Q: The target is the ATP-cone domain of ribonucleoside-diphosphate reductase subunit alpha from Synechocystis sp.

Target sequence: IQVIRRDGSSTPLNIGKIRAVVDWACLGLEVNSIALEAGLTTRLREGISTREIQDNLISCALEMCSPNEPDWRYVAGRLHVWSLWKDTLV

Starting antibody Fv, numbered sequentially along each chain: VH: QVQLVQSGAEVKKPGASVKVSCKASGYIFELFFIHWVRQAPGQGLEWMGRIFPGNGKTKYAPRLQDRVTMTRDTSTSTVYMELSSLRSEDTAVYYCARLYYPPDDGDESRAYWGQGTTVTVSS VL: DVVMTQSPLSLPVTLGQPASISCKSSQSLLSLSSPLPLNWFQQRPGQSPRRLIYKASDRASGVPDRFSGSGSGTDFTLKISRVEAEDVGVYYCMQSFHNPYTFGQGTRLEIK

In silico complex, binder last:
Amino acid sequence: IQVIRRDGSSTPLNIGKIRAVVDWACLGLEVNSIALEAGLTTRLREGISTREIQDNLISCALEMCSPNEPDWRYVAGRLHVWSLWKDTLV
Amino acid sequence: QVQLVQSGAEVKKPGASVKVSCKASGYIFELFFIHWVRQAPGQGLEWMGRIFPGNGKTKYAPRLQDRVTMTRDTSTSTVYMELSSLRSEDTAVYYCARLYYPPDDGDESRAYWGQGTTVTVSS
Amino acid sequence: DVVMTQSPLSLPVTLGQPASISCKSSQSLLSLSSPLPLNWFQQRPGQSPRRLIYKASDRASGVPDRFSGSGSGTDFTLKISRVEAEDVGVYYCMQSFHNPYTFGQGTRLEIK
């Protein structure tokens, strides 16, 4: 799968980097990071942008938020802050 | 700018308690752990514990677990570290720190440390 | 507790020459989960610590490229390719994988 970066360039999907982002976002919180990675995987497509991947990660985390797993809101918050930082780095 | 500003120096007698504050600004306080690290005069760094400001959950170094309490006030974006039953060995500079780093690129990989709070325990 | 052992503890270096600091952990820091939980901090005289390296080898924002980190498992190294006067201070490694988090004893770098 080719991924379109913010600068318009194309690169192969880096699953290791996705795992690193997911693990980072979940660090120290009572959530299962594998569930977030699995949720993203169902939303991948050829030519997906890095922004879309970030937006999908945020959406996945928010959809998992429940009384049984309330920490997903902090995962979503971390992913959102990270997305804002990347927007200021062109 | 990310900034951690700590309360002022304290002088305490053995057996007393001390409570040091650390006010955070420049980021979303609830999202990231705050750590406490101390440094005795002429000595190295010792990790004391951490708190997650979002839910108040803590993890303490086992050696300090029965004497340290970390709390936060989300309305003022402030964490507190309280150390009880003070001894002369507790004389140190106490730092709060955000040790977070992003999952990629190093642009926000800087750790942010408070200025330190000197606590002196003397009889 | 995981013991982080630094060597040397005192490191006098001539300006412009390389420097190398070793950090060995008493337990492996290798994990199936990423990232590698090894940091290097610099503390200049009278200042709070500053991060130099995270993930054993990644330079923190604003750190000059003369600093590099390497290693895995139990053996880690910080290198300075050309020591400058501003590099004077104490260097600490820290592991953040095993509870409690622990620092090395520190290595004092001085210009001789």

A: Every structure and outcome here is a computed prediction, not a laboratory measurement.

Q: In the first round, what happens to binding with heavy Leu31→Phe/Phe52→Ser/Asn55→Ser? Leu31 lies against target Tyr74, Gly77, Arg78 and Val81, Phe52 meets target Leu29 and Tyr74, and Asn55 grazes target Asp71 and Tyr74.

A: Predicted binding gets much weaker, and no reliable pose emerges. All three positions border target Tyr74, so the fit there may be disrupted.

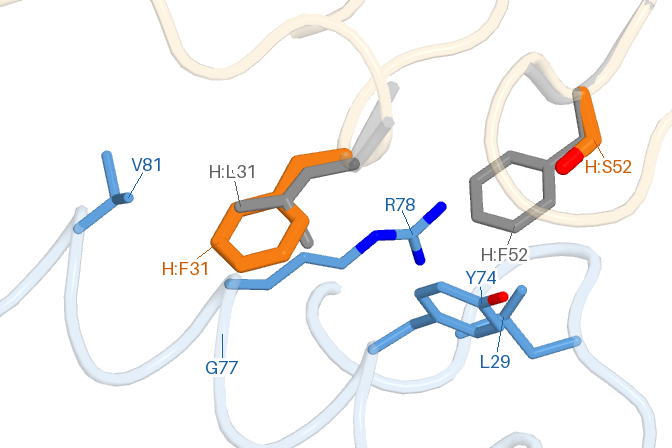
Heavy Leu31→Phe/Phe52→Ser is overlaid on the earlier pose, with old side chains gray, new ones orange, and target residues including Leu29 and Tyr74 blue. Dashes in these pictures mark polar contacts in a single prediction; a bond that most other predictions lack is treated as absent in the text.

Q: Would heavy Leu31→Tyr/Tyr100→Ala/Asp105→Ile be a gain or a loss? Leu31 sits by target Arg78, Tyr100 rests on target Trp24, and Asp105 has no steady partner.

A: A large predicted loss. Heavy Ile105 reaches target Trp82, Trp85 and Lys86, but heavy Tyr31 and Phe32 lack the packing against target Arg78. Heavy Ala100 only brushes target Trp24, and heavy Tyr101 loses its backbone hydrogen bond there. These losses may outweigh the added contacts.

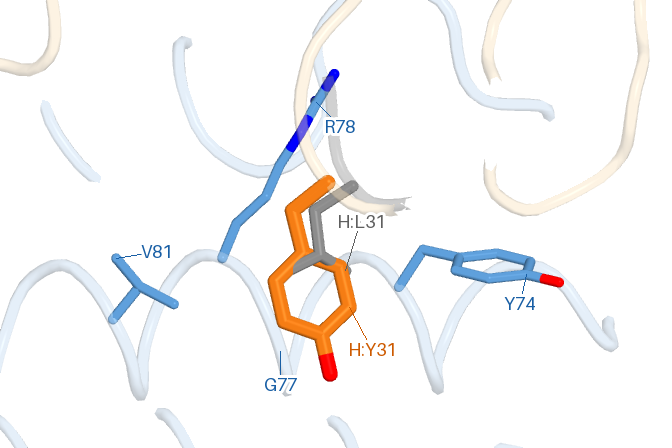
Heavy Leu31→Tyr is shown with target Tyr74, Gly77, Arg78 and Val81.

Q: Does heavy Leu31→Arg/Asp107→Pro/Glu108→Arg improve binding? Leu31 contacts target Arg78, Asp107 makes no lasting contact, and Glu108 leans on target Trp85.

A: No, modelled binding is far worse, with no dependable pose. An arginine beside target Arg78 could be repelled, and proline could distort heavy CDR3.

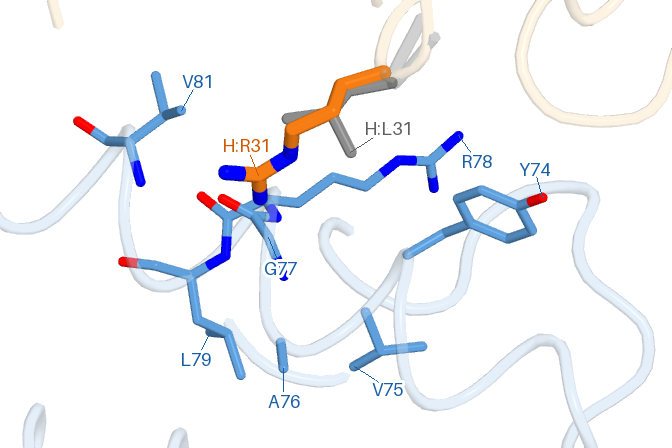
Heavy Leu31→Arg is overlaid on the earlier pose near target Tyr74, Arg78 and Val81.

Q: What happens if we go with heavy Gly54→Phe/Asp107→Ala? Gly54 makes a backbone hydrogen bond to target Tyr74, while Asp107 is unengaged.

A: Binding is predicted to weaken sharply, and the antibody cannot be placed with confidence. The loop beside target Tyr74 may need glycine's small size or flexibility.

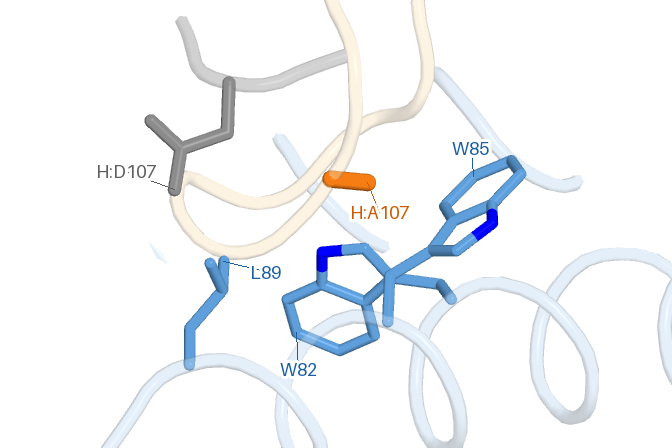
Heavy Asp107→Ala is overlaid on the earlier pose near target Trp82, Trp85 and Leu89.

Q: Would heavy Phe52→Leu/Asp107→Phe be a gain or a loss? Phe52 touches target Leu29 and Tyr74, and Asp107 has no regular partner.

A: A predicted gain, making this the running best. Heavy Phe107 settles against target Trp85, and heavy Leu52 keeps the Tyr74 contact. Heavy Asn55 gains hydrogen bonds to target Asp71 and Tyr74, though heavy Asp104 loses its salt bridge to target Lys17. Both aromatic packing and a better-seated heavy CDR2 could contribute.

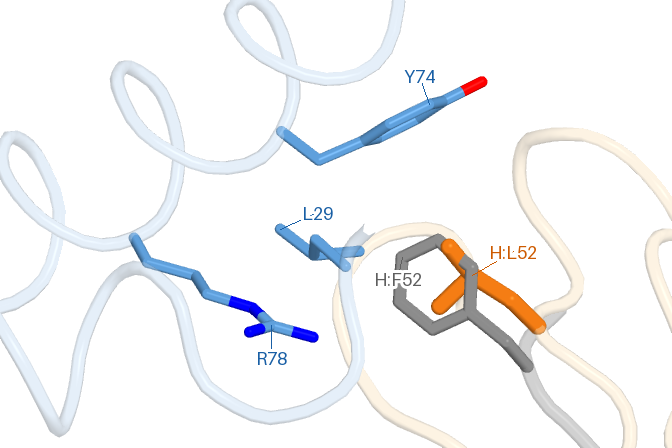
Heavy Phe52→Leu appears with target Leu29, Tyr74 and Arg78.

Q: On that design, does heavy Phe32→Tyr/Tyr100→Lys/Asp104→Ser improve binding? Phe32 meets target Arg78. Tyr100 hydrogen-bonds to target Trp24 and lies against it, Leu27 and Arg78. Heavy Asp104 touches target Trp82 and pairs with Lys86.

A: No, predicted binding is much worse, without a trustworthy pose. Placing lysine near target Arg78 while removing a salt bridge may spoil the charge match.

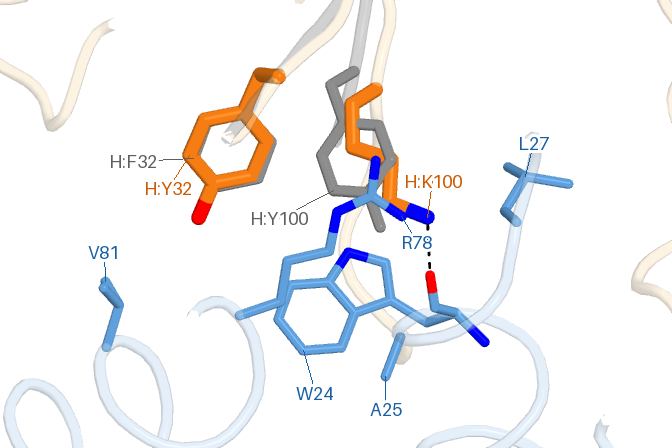
Heavy Phe32→Tyr/Tyr100→Lys is shown with target Trp24, Leu27 and Arg78.

Q: What happens with heavy Phe33→His/Tyr100→His/Phe107→Glu? The old rings contact target Gly28, Trp24 and Trp85, respectively.

A: Nothing really; computed binding is roughly unchanged, so the running best stays. The histidines keep contact with target Gly28 and Trp24, suggesting that other rings can serve. Heavy Glu107 only skims target Trp82 and Lys86, and the contacts don't explain why its lost packing brings no net cost.

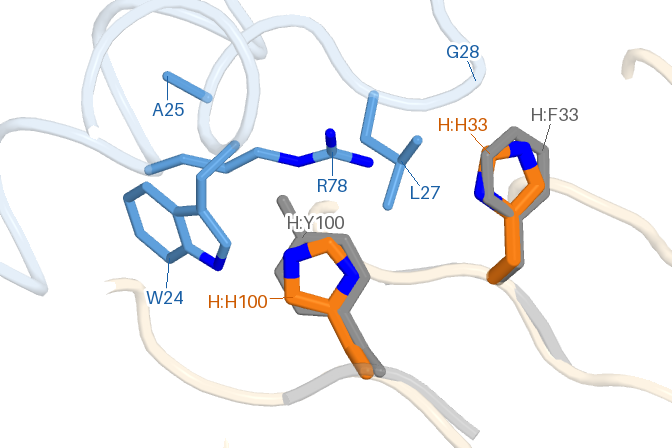
Heavy Phe33→His/Tyr100→His appears beside target Trp24, Gly28 and Arg78.

Q: Would heavy Leu31→Glu/Tyr100→Trp/Asp104→Met be a gain or a loss? Leu31 now lies against target Tyr74 and Gly77, Tyr100 engages target Trp24, and Asp104 pairs with target Lys86.

A: A large modelled loss, leaving the pose uncertain. A partly buried charge, an oversized ring or the missing salt bridge could each be responsible.

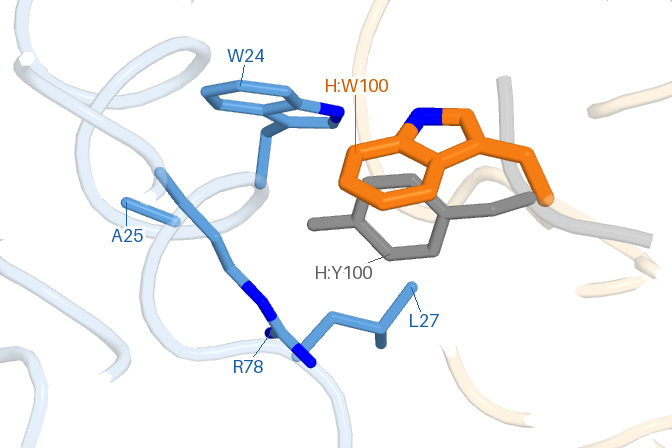
Heavy Tyr100→Trp is overlaid on the earlier pose near target Trp24, Leu27 and Arg78.

Q: Does heavy Leu31→Asp/Tyr100→Val/Tyr101→Ile improve binding? Leu31 covers target Tyr74 and Gly77, and both heavy tyrosines hydrogen-bond to target Trp24.

A: No, it is expected to make binding far worse, despite a new salt bridge from heavy Glu30 to target Arg73. Heavy Ile101 keeps the backbone bond, but heavy Val100 scarcely reaches target Trp24, and heavy Asp31 loses target Tyr74. A short, charged side chain probably replaces leucine's packing poorly.

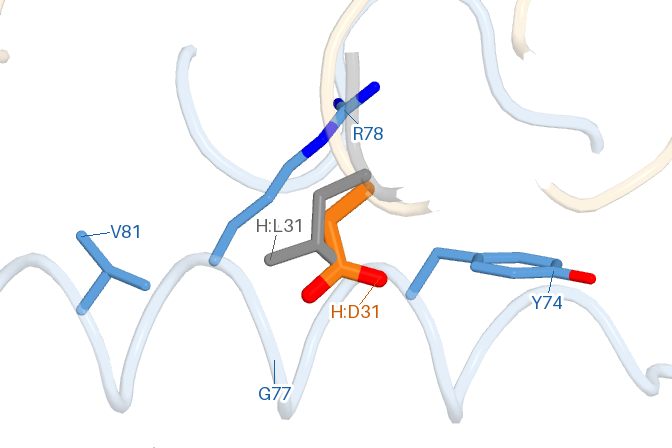
Heavy Leu31→Asp is shown with target Tyr74, Gly77 and Arg78.

Q: What happens with heavy Asp105→Pro and light Ser34→Gly/Pro37→Phe? Of these, only Ser34 touches the target, faintly, at Asp23.

A: Predicted binding gets weaker. Heavy Pro105 and light Gly34 make no steady contact, light Phe37 grazes target Leu27, and light Ser33 gains a hydrogen bond to target Asp23. These contacts don't explain the decline; altered flexibility in light CDR1 might.

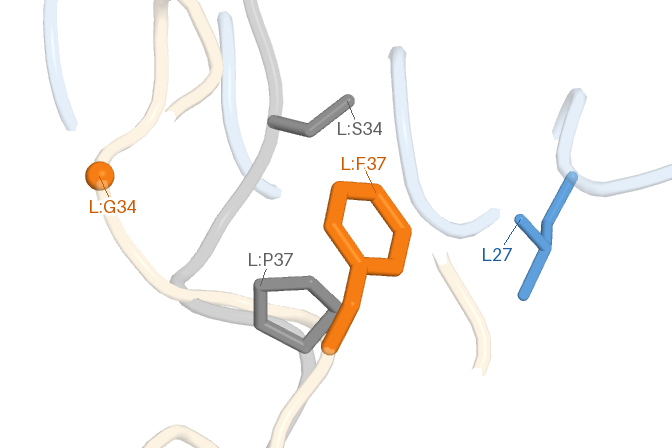
Light Ser34→Gly/Pro37→Phe appears near target Leu27, with the old binder overlaid on the new pose.

Q: Would heavy Leu31→Ala/Asn55→Lys/Pro102→Ile be a gain or a loss? Leu31 rests on target Tyr74, Asn55 hydrogen-bonds to target Asp71 and Tyr74, and Pro102 brushes target Trp24.

A: A large predicted loss, with no convincing pose. Alanine offers less packing surface, and lysine probably cannot reproduce asparagine's hydrogen bonds.

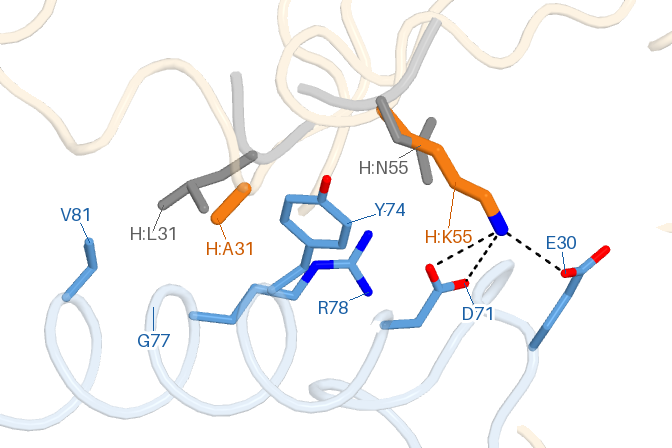
Heavy Leu31→Ala/Asn55→Lys is shown with target Asp71, Tyr74 and Arg78.

Q: Does heavy Phe33→Ser/Tyr101→Leu improve binding? Phe33 covers target Gly28, and Tyr101 makes a backbone hydrogen bond to target Trp24.

A: No, computed binding is much worse. Heavy Leu101 preserves that bond, but heavy Ser33 has no stable contact. Target Tyr74 also loses packing from heavy Leu52 and its backbone bond with heavy Asn55. A ring at heavy position 33 may help support the neighbouring loop.

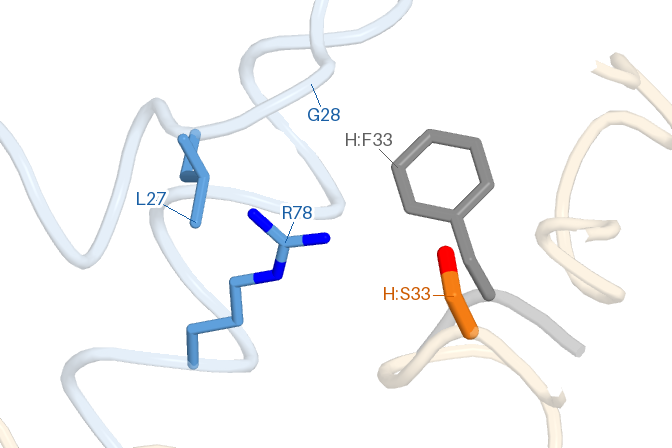
Heavy Phe33→Ser appears with target Leu27, Gly28 and Arg78.

Q: What happens with heavy Phe33→Asn/Tyr100→Phe and light Ser33→Lys? Heavy Phe33 meets target Gly28, heavy Tyr100 hydrogen-bonds to target Trp24, and light Ser33 grazes target Asp23.

A: Modelled binding weakens. Light Lys33 forms a salt bridge with target Asp23 and a hydrogen bond with target Ser33. However, heavy Asn33 only skims the surface, and heavy Phe100 touches target Trp24 without hydrogen bonds. The heavy-chain losses seem to dominate.

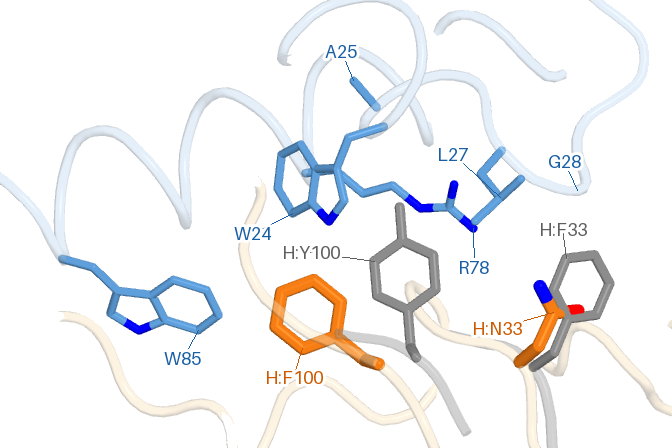
Heavy Phe33→Asn/Tyr100→Phe is shown beside target Trp24, Gly28 and Arg78.

Q: Would heavy Tyr100→Thr with light Ser33→Arg/Phe97→Leu be a gain or a loss? Tyr100 contacts target Trp24, Leu27 and Arg78, light Ser33 brushes target Asp23, and light Phe97 has no steady partner.

A: A predicted gain, and all three edits join the running best. Light Arg33 forms salt bridges with target Asp23 and Glu37, despite lying against the positive target Arg19. Heavy Thr100 hardly meets target Trp24, but heavy Phe32 now packs there. Light Leu97 stays unengaged. The salt bridges are a likely explanation, though no edit is isolated.

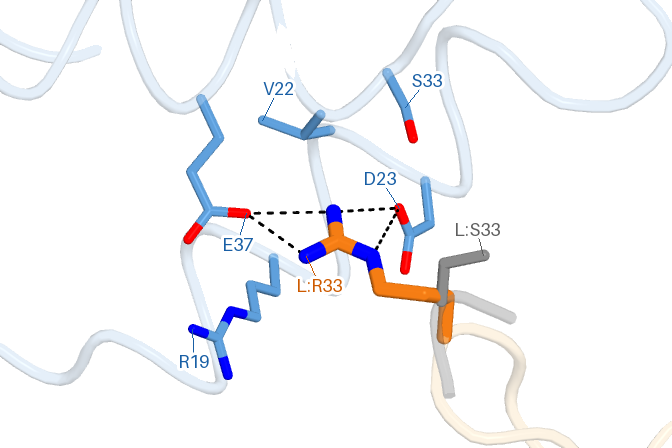
Light Ser33→Arg appears with target Arg19, Asp23 and Glu37.

Q: Does heavy Asp105→Pro/Gly106→Lys with light Asn99→Leu improve binding? Only Gly106 reaches the target, just grazing Leu89.

A: Yes, predicted binding improves, and this becomes the running best. Heavy Lys106 still only grazes target Leu89, and the other two make no lasting contact, so contacts don't explain the gain. The same proline appeared in a losing round and cannot be credited alone.

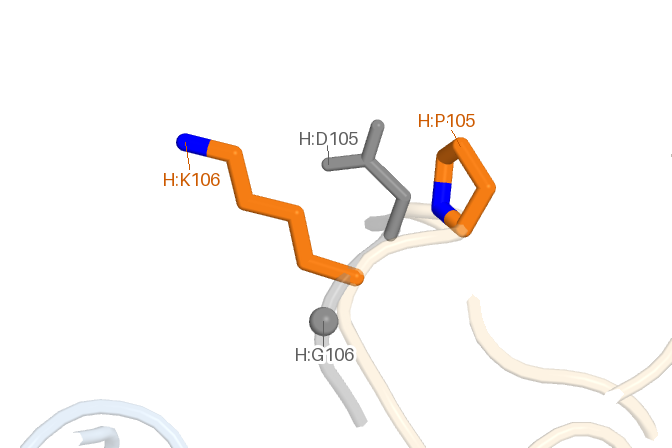
Heavy Asp105→Pro/Gly106→Lys is shown with no target residue close enough to draw.

Q: What happens with heavy Glu30→Asp/Asn55→Leu/Pro102→Val? Heavy Glu30 skims target Tyr74, Asn55 hydrogen-bonds to target Asp71 and Tyr74, and Pro102 brushes target Trp24 and Trp82.

A: Binding is expected to get far weaker. Heavy Asp30 changes little, and heavy Val102 gains packing against target Trp24, Trp82 and Trp85. Heavy Leu55 still touches target Tyr74 but makes neither hydrogen bond, and heavy Leu52 loses its hold there. Extra hydrophobic contact apparently cannot replace that polar network.

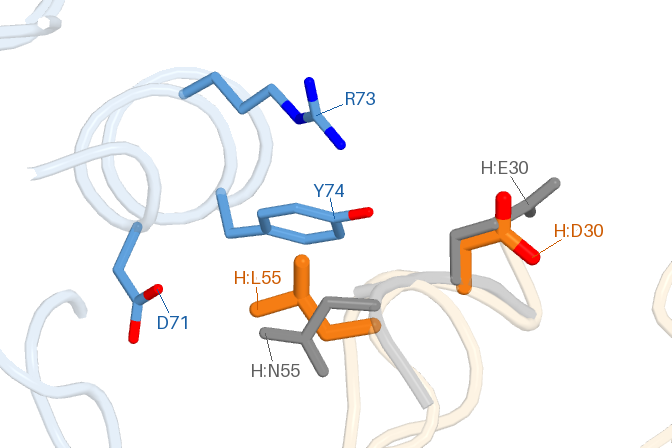
Heavy Glu30→Asp/Asn55→Leu appears with target Asp71, Arg73 and Tyr74.

Q: Would heavy Leu31→Lys/Gly54→Leu be a gain or a loss? Leu31 nestles against target Tyr74, Gly77 and Arg78, and Gly54 has its backbone bond to target Tyr74.

A: A large computed loss, with no reliable placement. Positive charge near target Arg78 and added bulk beside Tyr74 are both plausible causes.

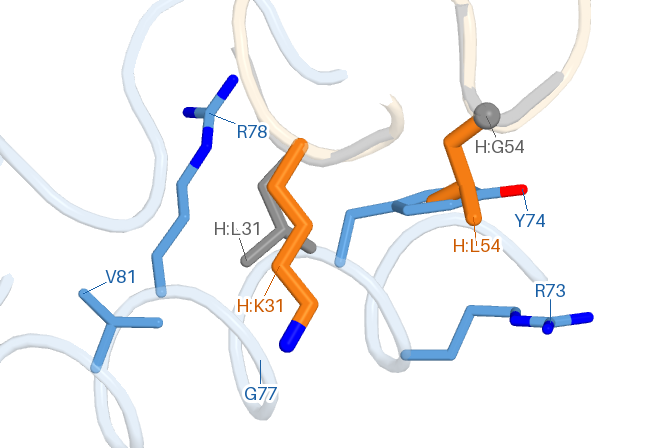
Heavy Leu31→Lys/Gly54→Leu is overlaid on the earlier pose near target Tyr74, Gly77 and Arg78.

Q: Does heavy Leu31→Ile/Asn55→Trp/Pro103→Phe improve binding? Leu31 and Asn55 both contact target Tyr74, while Pro103 sits among target Val21, Trp24 and Trp82.

A: No, predicted binding is far worse, and the pose shifts. Heavy Ile31 meets target Gly77 and Val81, heavy Trp55 meets target Leu84, and heavy Phe103 meets target Ile58 and His80. Heavy Ile28, Phe32 and Leu52 all lose contacts. The larger rings probably cannot fit the earlier arrangement.

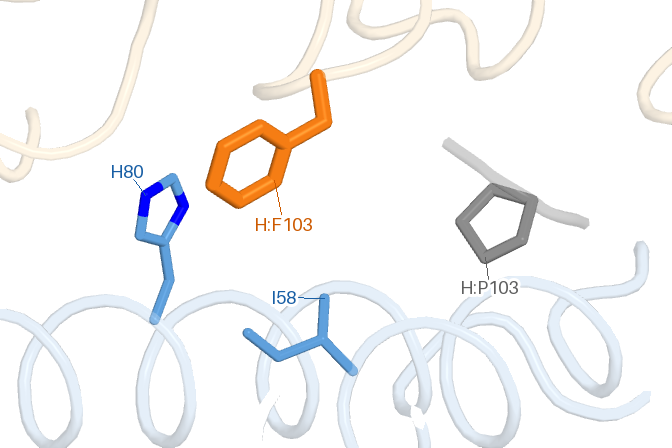
Heavy Pro103→Phe appears near target Ile58 and His80, with the old binder overlaid on the new pose.

Q: Which design is best overall?

A: The one carrying heavy Phe52→Leu/Tyr100→Thr/Asp105→Pro/Gly106→Lys/Asp107→Phe and light Ser33→Arg/Phe97→Leu/Asn99→Leu. It is predicted to bind far better than the start, with a confidently modelled interface.

Its sequence: VH: QVQLVQSGAEVKKPGASVKVSCKASGYIFELFFIHWVRQAPGQGLEWMGRILPGNGKTKYAPRLQDRVTMTRDTSTSTVYMELSSLRSEDTAVYYCARLTYPPDPKFESRAYWGQGTTVTVSS VL: DVVMTQSPLSLPVTLGQPASISCKSSQSLLSLRSPLPLNWFQQRPGQSPRRLIYKASDRASGVPDRFSGSGSGTDFTLKISRVEAEDVGVYYCMQSLHLPYTFGQGTRLEIK

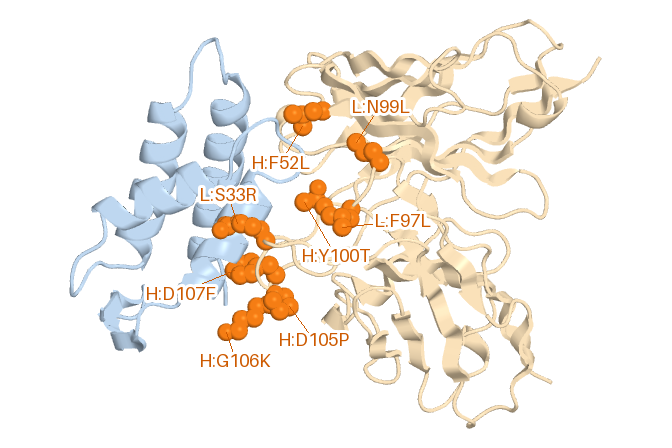
The whole complex shows the target in pale blue and the binder in pale orange, with side chains changed from the start as orange spheres.

Q: What does this target want from a binder?

A: Along the target helix bearing Tyr74, Arg78 and Val81, the predictions favor hydrophobic packing from heavy Ile28, Leu31, Phe32 and Leu52. They also favor a small glycine at heavy 54, a hydrogen-bonding asparagine at heavy 55, and a ring at heavy 33 over target Gly28. Heavy Lys57, never varied, pairs with target Glu30 and Asp71.

Around target Trp24, Trp82 and Trp85, they favor compact heavy Pro103, a backbone hydrogen bond from heavy 101, and aromatic heavy Phe107, although one combination tolerates glutamate there. Heavy 100 need not be aromatic. Target Asp23 and Glu37 appear to suit an arginine at light 33.

The predictions argue against replacing heavy Leu31, Gly54 or Asn55, putting a small polar residue at heavy 33, or adding contacts at the expense of those around target Tyr74 and Arg78. Since every round combines edits, each of these preferences remains an inference.